# Mutating a nanobody against a Paenibacillus acyl carrier protein

The target is acyl carrier protein from Paenibacillus: MSKSIESILRDEVFAELDIEYPEDPDTRLLDLGIDSAGFIKLIVSMESKFNISIPDEDLLFEKFSTAGLILNYLAGKTI

The starting nanobody, numbered sequentially along its chain: EVQLLESGGGEVQPGGSLRLSCAASGFTLSSNDMSWYRQAPGKQREWVSVITIEGTTIYAESVKGRFTISRDNAKNTLYLQMSSLRAEDTAVYYCAKIDFSGGLGRGSGPDYWGQGTLVTVKP

The predicted pose of the binder on its target:
């Protein structure tokens, strides 16, 4: 069964963080209540659910500050 | 049997436009994340754009604002509208069906590829 990058992010990662996935991909995650501890949980969950390793140089809050930026990052890993 | 057939490539002047098509058979295109990749001569294949099952469109930074991915579910066909083309866009373009069940990491990639269609942007 095929899974979508967006459905994994919405239904598994965001669900694990207990944050409602925003309809607007430009909604800042800070505005949804994610803090520094939540950012760590986001990274750990993304690595687990997508079976990837995010290198230290990519661990910048700005790279993952919206769902749209997260999707852009993950799409770049499809190679 | 899954098949992907790209078409619409050709030669174009810088600043020009092309529309690529990818006819899919053997699966429902809208039930899968679909992507365009490209491979320039002497370079590794690179990701260009994705359209998710949900319809969300995502672009590599190098093509953002110039390329538009879309699909026609009734025709089971994926499209890439390219505009403001540059010499560096010269490549064979591939349509791909993506399976995320094995993750995105090392060794992962599209399940199925088309044969590709050549786009040449004259210098």
């Amino acid at each position: 069964m095929s899974k979508s990058i967006e459905s994994i992010l919405r239904d598994e990662v965001f669900a694990e963080l207990d944050i409602e996935y925003p309809e607007d991909p430009d909604t800042r995650l800070l505005d949804l209540g994610i803090d520094s501890a939540g950012f760590i949980k986001l990274i750990v969950s993304m690595e687990s659910k997508f079976n990837i390793s995010i290198p230290d140089e990519d661990l910048l809050f700005e790279k993952f500050s919206t769902a749209g930026l997260i999707l852009n990052y993950l799409a770049g890993k499809t190679i | 049997e899954v098949q992907l057939l790209e078409s619409g490539g050709g030669e174009v002047q810088p600043g020009g436009s092309l529309r690529l098509s990818c006819a899919a058979s053997g699966f429902t295109l809208s039930s899968n994340d679909m992507s365009w990749y490209r491979q320039a001569p002497g370079k590794q294949r690179e990701w260009v754009s994705v359209i998710t099952i949900e319809g969300t469109t995502i672009y590599a930074e190098s093509v953002k604002g110039r390329f538009t991915i879309s699909r026609d579910n009734a025709k089971n066909t994926l499209y890439l509208q390219m505009s403001s083309l540059r010499a560096e866009d010269t490549a064979v373009y591939y349509c791909a069906k993506i399976d995320f069940s094995g993750g995105l990491g090392r060794g992962s990639g599209p399940d199925y590829w088309g044969q590709g269609t050549l786009v040449t942007v004259k210098p």

All structures and binding outcomes here are computed predictions, with no laboratory measurement of affinity behind them.

1. The first variant changes the binder's Ile58 to Thr, Leu104 to Met and Gly105 to Asn, and it ranks worse than the start. Originally, Ile58 in CDR2 rests against the target's helical residues Leu71, Asn72 and Ala75, while Leu104 in CDR3 sits among target Phe50, Ile52, Leu74 and Lys77. Both patches may be disturbed, but the variant cannot be placed reliably on the target, so its contacts are unknown.

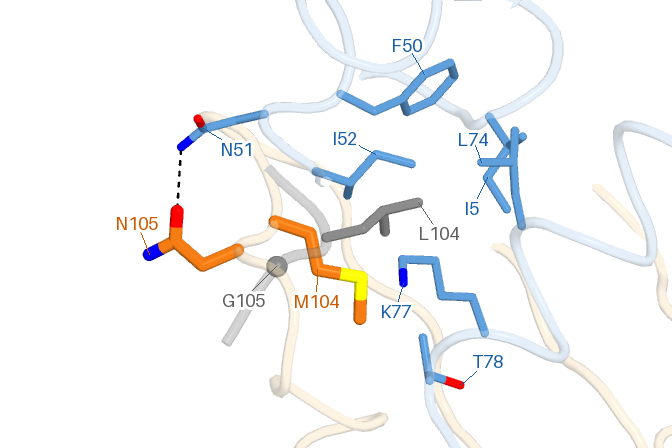
Leu104 to Met and Gly105 to Asn near target Phe50, Asn51 and Ile52, with old side chains gray, new ones orange and target residues blue. Dashes in these pictures mark polar contacts in a single prediction; some don't hold up in repeat predictions, and the text doesn't count them.

2. With Ile58 to Tyr, Leu104 to Pro and Pro110 to Val, predicted binding is weaker than for the start. The backbone of binder Leu104 hydrogen-bonds to that of target Phe50, and proline, which restricts the backbone and lacks an amide hydrogen, could upset this pairing. No dependable binding geometry emerges, however, and the other mutations may share the blame.

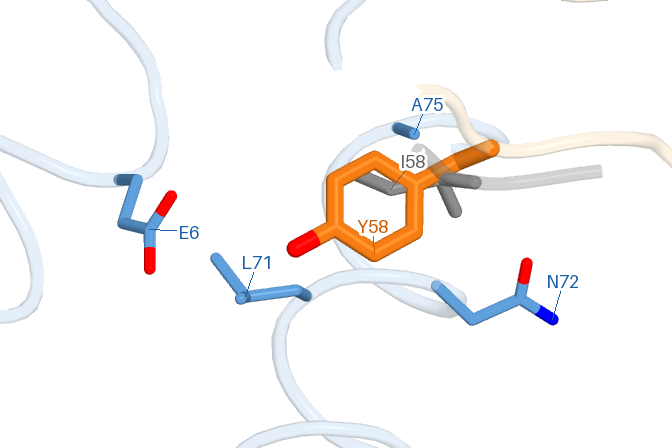
Ile58 to Tyr beside target Leu71, Asn72 and Ala75.

3. Combining Asp33 to Met, Thr56 to Arg and Ile58 to Phe is predicted to destabilize the complex, so the start is retained. Asp33 in CDR1 normally hydrogen-bonds to target Ser4 and the backbone of Ile5, and Thr56 in CDR2 to target Glu6. Methionine is a poor substitute for a hydrogen-bonding carboxylate, which may contribute, although the variant's placement is too uncertain to confirm it.

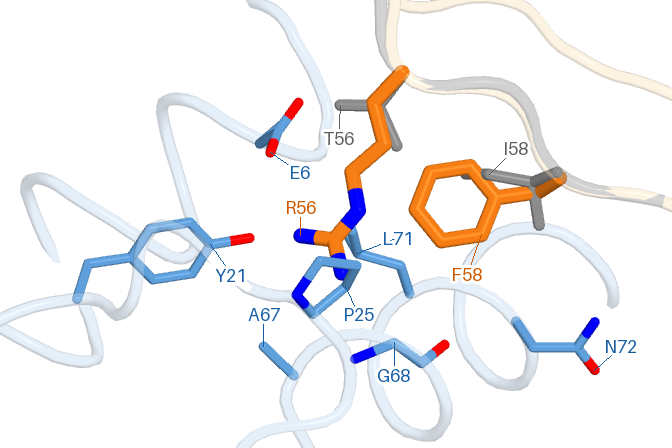
Thr56 to Arg and Ile58 to Phe, overlaid on the earlier pose, near target Glu6, Leu71 and Asn72.

4. Ile58 to Leu, made alone, improves the modelled interface. Isoleucine touches target Leu71, Asn72 and Ala75, whereas leucine keeps only Leu71; elsewhere, binder Ile98 comes to rest against target Thr78. The mutated residue thus has fewer partners in a better design, so the benefit may come from a small adjustment in overall fit. This variant becomes the best design so far.

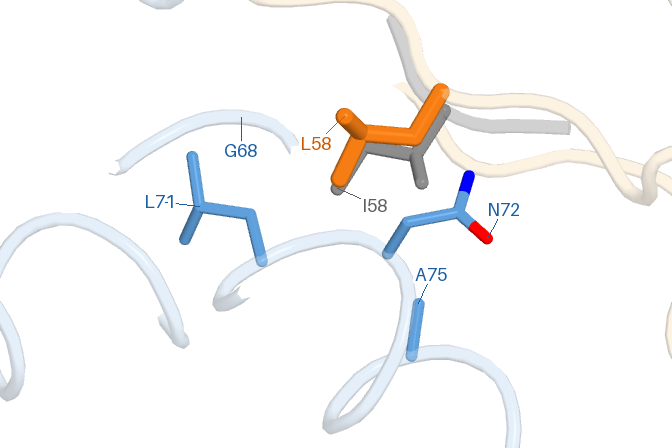
Ile58 to Leu with target Gly68, Leu71, Asn72 and Ala75.

5. Ser31 to Arg together with Thr56 to Ile makes predicted binding far weaker than for the best design so far. Ser31 in CDR1 only grazes target Ser2, but Thr56 both touches and hydrogen-bonds to target Glu6. Isoleucine keeps threonine's branching without its hydroxyl, a plausible cost. With no trustworthy model of the complex, an effect of the arginine cannot be excluded.

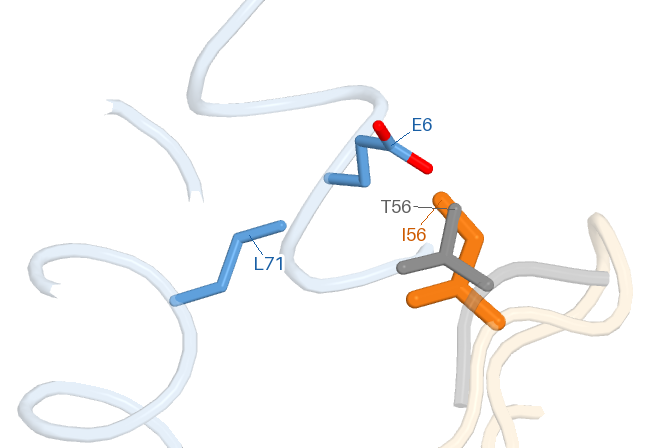
Thr56 to Ile near target Glu6 and Leu71.

6. After Asn32 to Asp and Ile53 to Pro, predicted binding is essentially unchanged. Binder position 32 gives up its hydrogen bond to target Ser2, and Pro53 keeps isoleucine's contact with target Ser4 but not with Ser2. These Ser2 contacts appear dispensable in this setting. Neither mutation is carried forward.

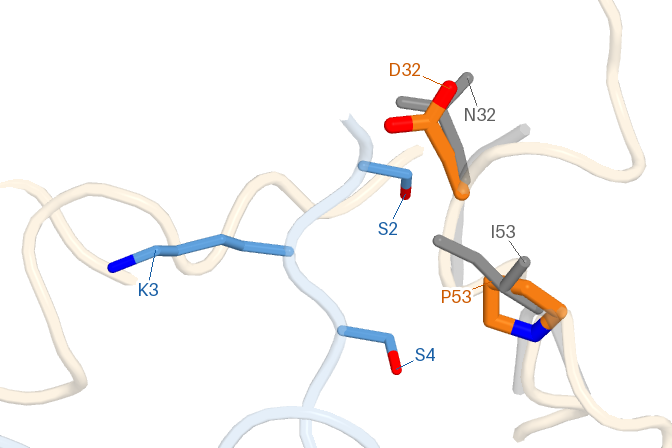
Ile53 to Pro and Asn32 to Asp beside target Ser2, Lys3 and Ser4.

7. The variant with Leu58 to Ile, Leu104 to Ile and Gly109 to Lys ranks far better. Ile104 keeps the backbone bond to target Phe50 and the packing against Phe50 and Leu74, while trading Thr78 for Ile52 and Lys77. Ile58 touches target Leu71 and Asn72, and Lys109, like the glycine, merely brushes target Thr78. Binder Ile98 loses its Thr78 contact, but Asp99 and Ser101 gain hydrogen bonds to the backbone of target Lys3, and Asp99 also meets target Ser2. CDR3 may be better seated as a whole, though no single mutation can take the credit. All three are carried forward.

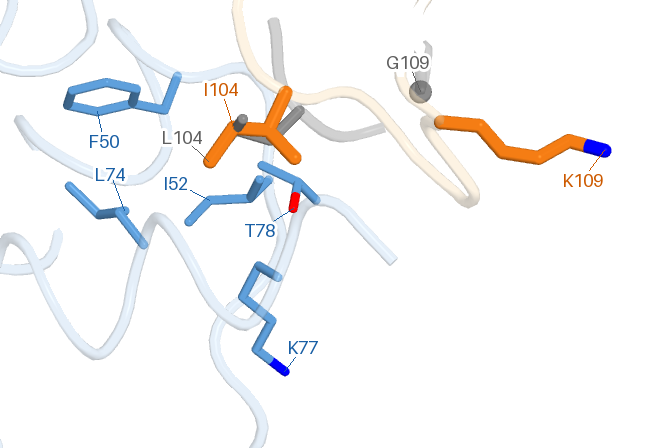
Leu104 to Ile and Gly109 to Lys with target Phe50, Ile52, Leu74, Lys77 and Thr78.

8. With Asp33 to Met, Thr56 to Arg and Ile104 to Phe, the modelled interface deteriorates sharply. The mutations replace the side chains that hydrogen-bond to target Ser4, Ile5 and Glu6, and put a large ring where isoleucine fits between target Phe50 and Leu74. Lost polar bonds and crowding are both possible, but no reliable pose is available to distinguish them.

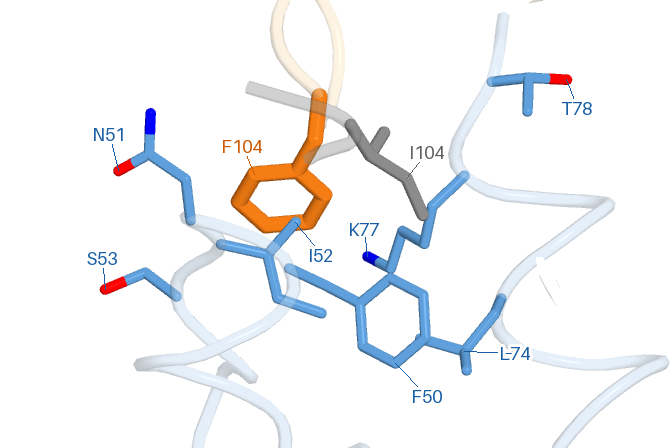
Ile104 to Phe, overlaid on the earlier pose, among target Phe50, Ile52, Leu74 and Lys77.

9. Thr56 to Val plus Ser101 to Pro greatly reduces predicted binding. Beforehand, Thr56 hydrogen-bonds to target Glu6, and Ser101 to the backbone of target Met1 and Lys3. Both replacements remove a hydroxyl, and proline also constrains CDR3. The bound arrangement is uncertain, but the result agrees with variant 5 in suggesting that a nonpolar residue is a poor match for target Glu6 at position 56.

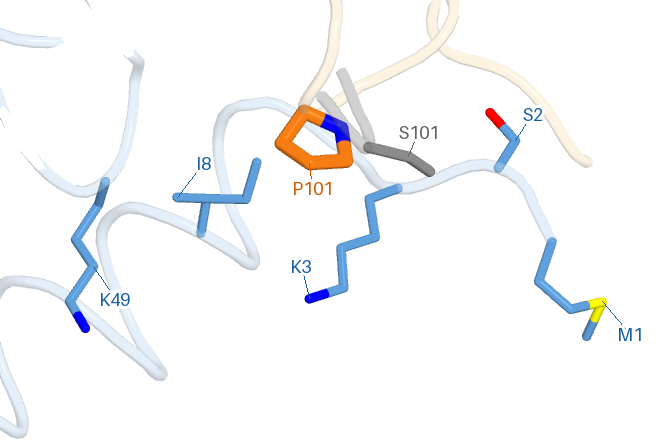
Ser101 to Pro, overlaid on the earlier pose, near target Met1, Ser2 and Lys3.

10. On its own, Ser108 to Glu ranks far worse. Either side chain at this CDR3 position makes only glancing contact with target Thr78, so the contacts do not explain the result. An effect of the added negative charge or on loop shape is conceivable. Even a peripheral residue can evidently matter a great deal to the prediction.

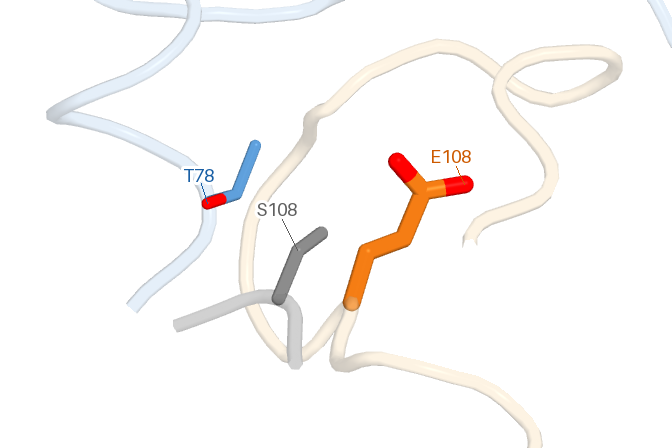
Ser108 to Glu near target Thr78.

11. Glu54 to Tyr with Ile58 to Leu is predicted to stabilize the complex. Glu54 in CDR2 forms a salt bridge with target Arg10 and hydrogen bonds to Ser4 and the Ser7 backbone, but lies close to the negatively charged target Glu6. Tyr54 instead lies against Glu6 and Ser7 and hydrogen-bonds to Ser7, so relief of charge repulsion may outweigh the lost salt bridge. Leu58 retains contact with target Leu71 and Asn72 and could also help, as it does in variant 4. Although binder Thr56 loses its packing against target Glu6, and Ser101 its bond to target Lys3, this becomes the best design so far.

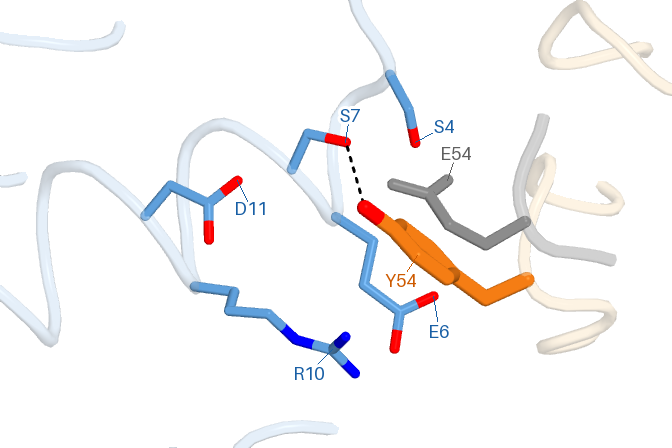
Glu54 to Tyr with target Ser4, Glu6, Ser7 and Arg10.

12. Predicted binding after Ser35 to Val and Ile104 to Leu is much weaker. Binder position 35 has no lasting target contact in either form, and Leu104 has the same partners as isoleucine. Elsewhere, framework Trp113 loses target Ile79, while binder Ile98 and Ser101 regain contacts with target Thr78 and Lys3. These exchanges do not clearly account for so large a drop; side-chain shape or packing within the nanobody may be involved.

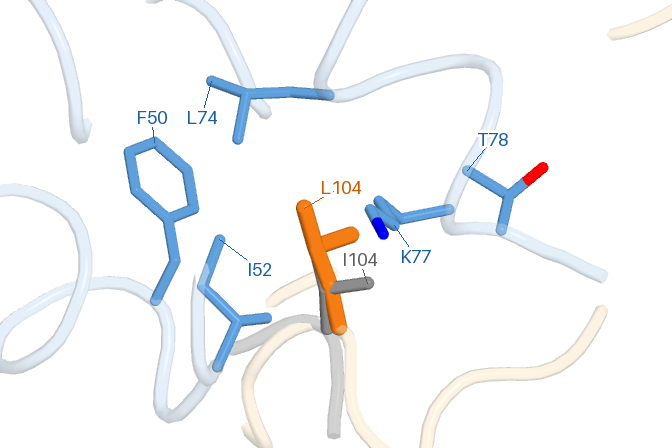
Ile104 to Leu among target Phe50, Ile52, Leu74 and Lys77.

13. A variant carrying Asn32 to Leu, Ile53 to Val and Leu58 to Ala ranks far worse. Leucine cannot reproduce the side-chain hydrogen bonding of Asn32, which engages target Ser2. The other mutations shorten side chains that lie against target Ser4 and against Leu71 and Asn72. Poorer packing is a reasonable guess, though no convincing bound structure is obtained.

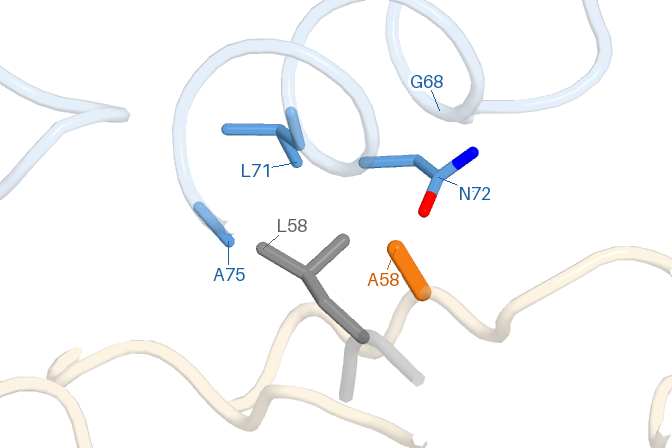
Leu58 to Ala facing target Gly68, Leu71, Asn72 and Ala75.

14. Thr57 to Ala and Lys109 to Gly together reduce predicted binding substantially. Thr57 has no steady partner on the target, and Lys109 only skims target Thr78, yet contacts change elsewhere. Binder Tyr37 and Tyr54 lose hydrogen bonds to target Thr78 and Ser7, and Asp99 leaves target Ser2. New packing, of binder Val50 and Ile98 against target Ile79 and of Phe100 against target Lys3, does not compensate. One or both mutated positions may support the interface indirectly.

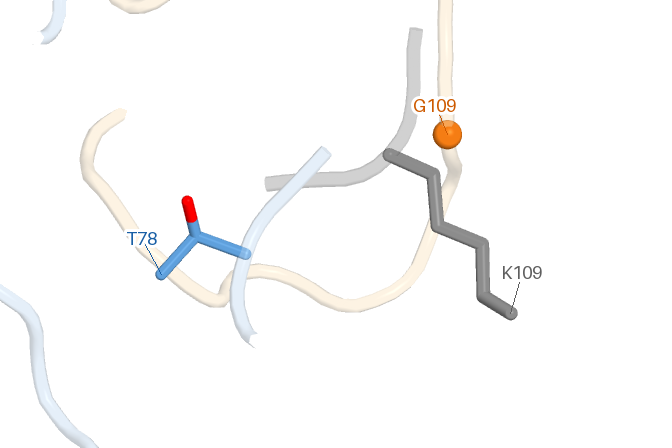
Lys109 to Gly near target Thr78.

15. With Leu58 to Gln and Gly105 to Lys, the modelled interface deteriorates severely. Glutamine brings a polar amide to the position facing target Leu71. Gly105 shares a backbone hydrogen bond with target Asn51, which may depend on a conformation that glycine adopts more easily than lysine. Both explanations are tentative because the variant finds no well-defined position on the target.

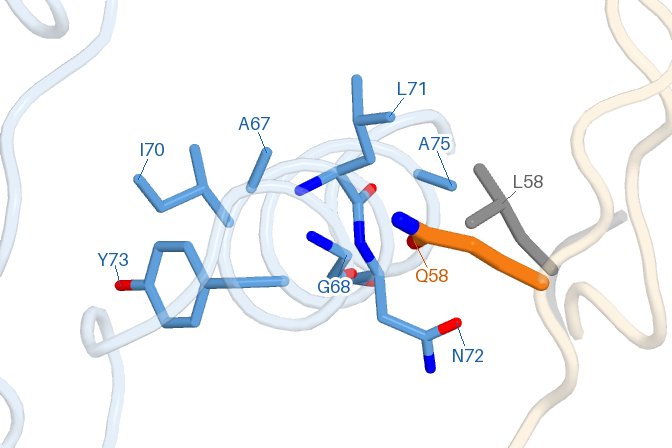
Leu58 to Gln, overlaid on the earlier pose, beside target Leu71, Asn72 and Ala75.

16. Changing Tyr59 to Trp, Ser101 to Gly and Gly103 to Thr is predicted to destabilize the complex greatly. Trp59 preserves the backbone hydrogen bond to target Asn72, and positions 101 and 103 have little target contact before or after. Binder Thr56 regains packing against target Glu6, but the unmutated Ile104 loses its backbone bond to target Phe50 and its packing against Phe50 and Ile52. The nearby CDR3 mutations probably reshape the loop that presents it.

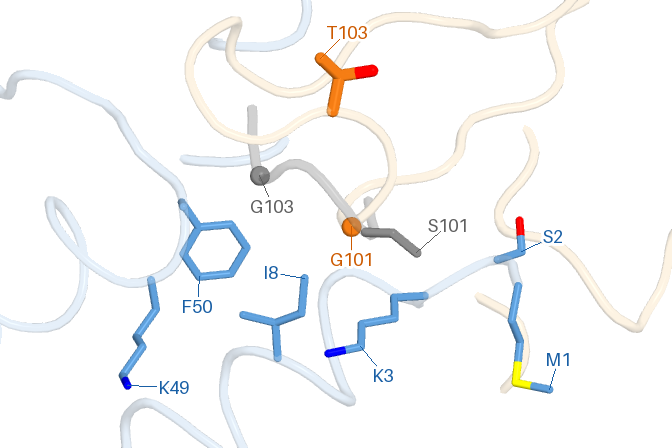
Ser101 to Gly and Gly103 to Thr near target Lys3, Ile8, Lys49 and Phe50.

17. Tyr54 to Glu, Phe100 to Pro and Ser101 to Thr give far weaker predicted binding. Glu54 recovers the salt bridge to target Arg10, along with its unfavorable closeness to Glu6. Pro100 lacks phenylalanine's backbone bond to target Lys3 and touches target Ile8 in place of Thr78, while Thr101 makes only marginal contacts. The binder shifts, losing the hydrogen bonds from Asn32 and Asp33 to target Ser2 and Ser4, as well as Asp99's contact with Ser2. Proline may drive this movement, but it is not tested alone.

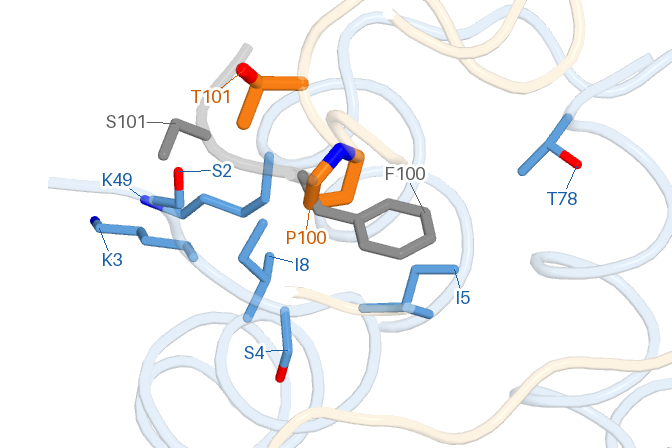
Phe100 to Pro and Ser101 to Thr with target Lys3, Ser4, Ile5, Ile8 and Thr78.

The best design overall is variant 11, which ranks far better than the start and has a confidently predicted interface. Its net mutations are Glu54 to Tyr, Ile58 to Leu, Leu104 to Ile and Gly109 to Lys.

Its sequence is: EVQLLESGGGEVQPGGSLRLSCAASGFTLSSNDMSWYRQAPGKQREWVSVITIYGTTLYAESVKGRFTISRDNAKNTLYLQMSSLRAEDTAVYYCAKIDFSGGIGRGSKPDYWGQGTLVTVKP

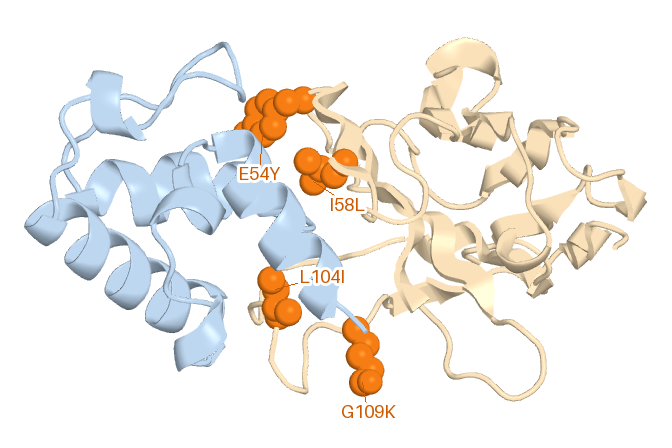
The whole complex, with the target pale blue, the binder pale orange and side chains that differ from the start as orange spheres.

Against this target, the predictions favor medium-sized, branched hydrophobic side chains at two binder positions: leucine at 58, against target Leu71 and Asn72, and isoleucine at 104, among target Phe50, Ile52, Leu74 and Lys77. Along target Ser4 to Ser7, they favor hydrogen-bonding side chains, namely Asp33, Thr52 and Thr56, with an uncharged tyrosine at 54. In CDR3, Phe100, Ile104 and Gly105 pair with the target's backbone, and lysine at 109 accompanies the best results despite scant contact. Framework Tyr37, Arg45, Trp47 and Trp113 cover the target's C-terminal end, although they, like Thr52, are never varied.

The predictions disfavor glutamate at binder position 108. They also disfavor variants that replace Asp33 or Thr56, put a small, polar or aromatic residue at 58, introduce proline at 100, 101 or 104, or replace the glycines at 103 and 105. Most of these lessons come from combined mutations and remain inferences; only the preferences for leucine over isoleucine at 58 and serine over glutamate at 108 are tested in isolation.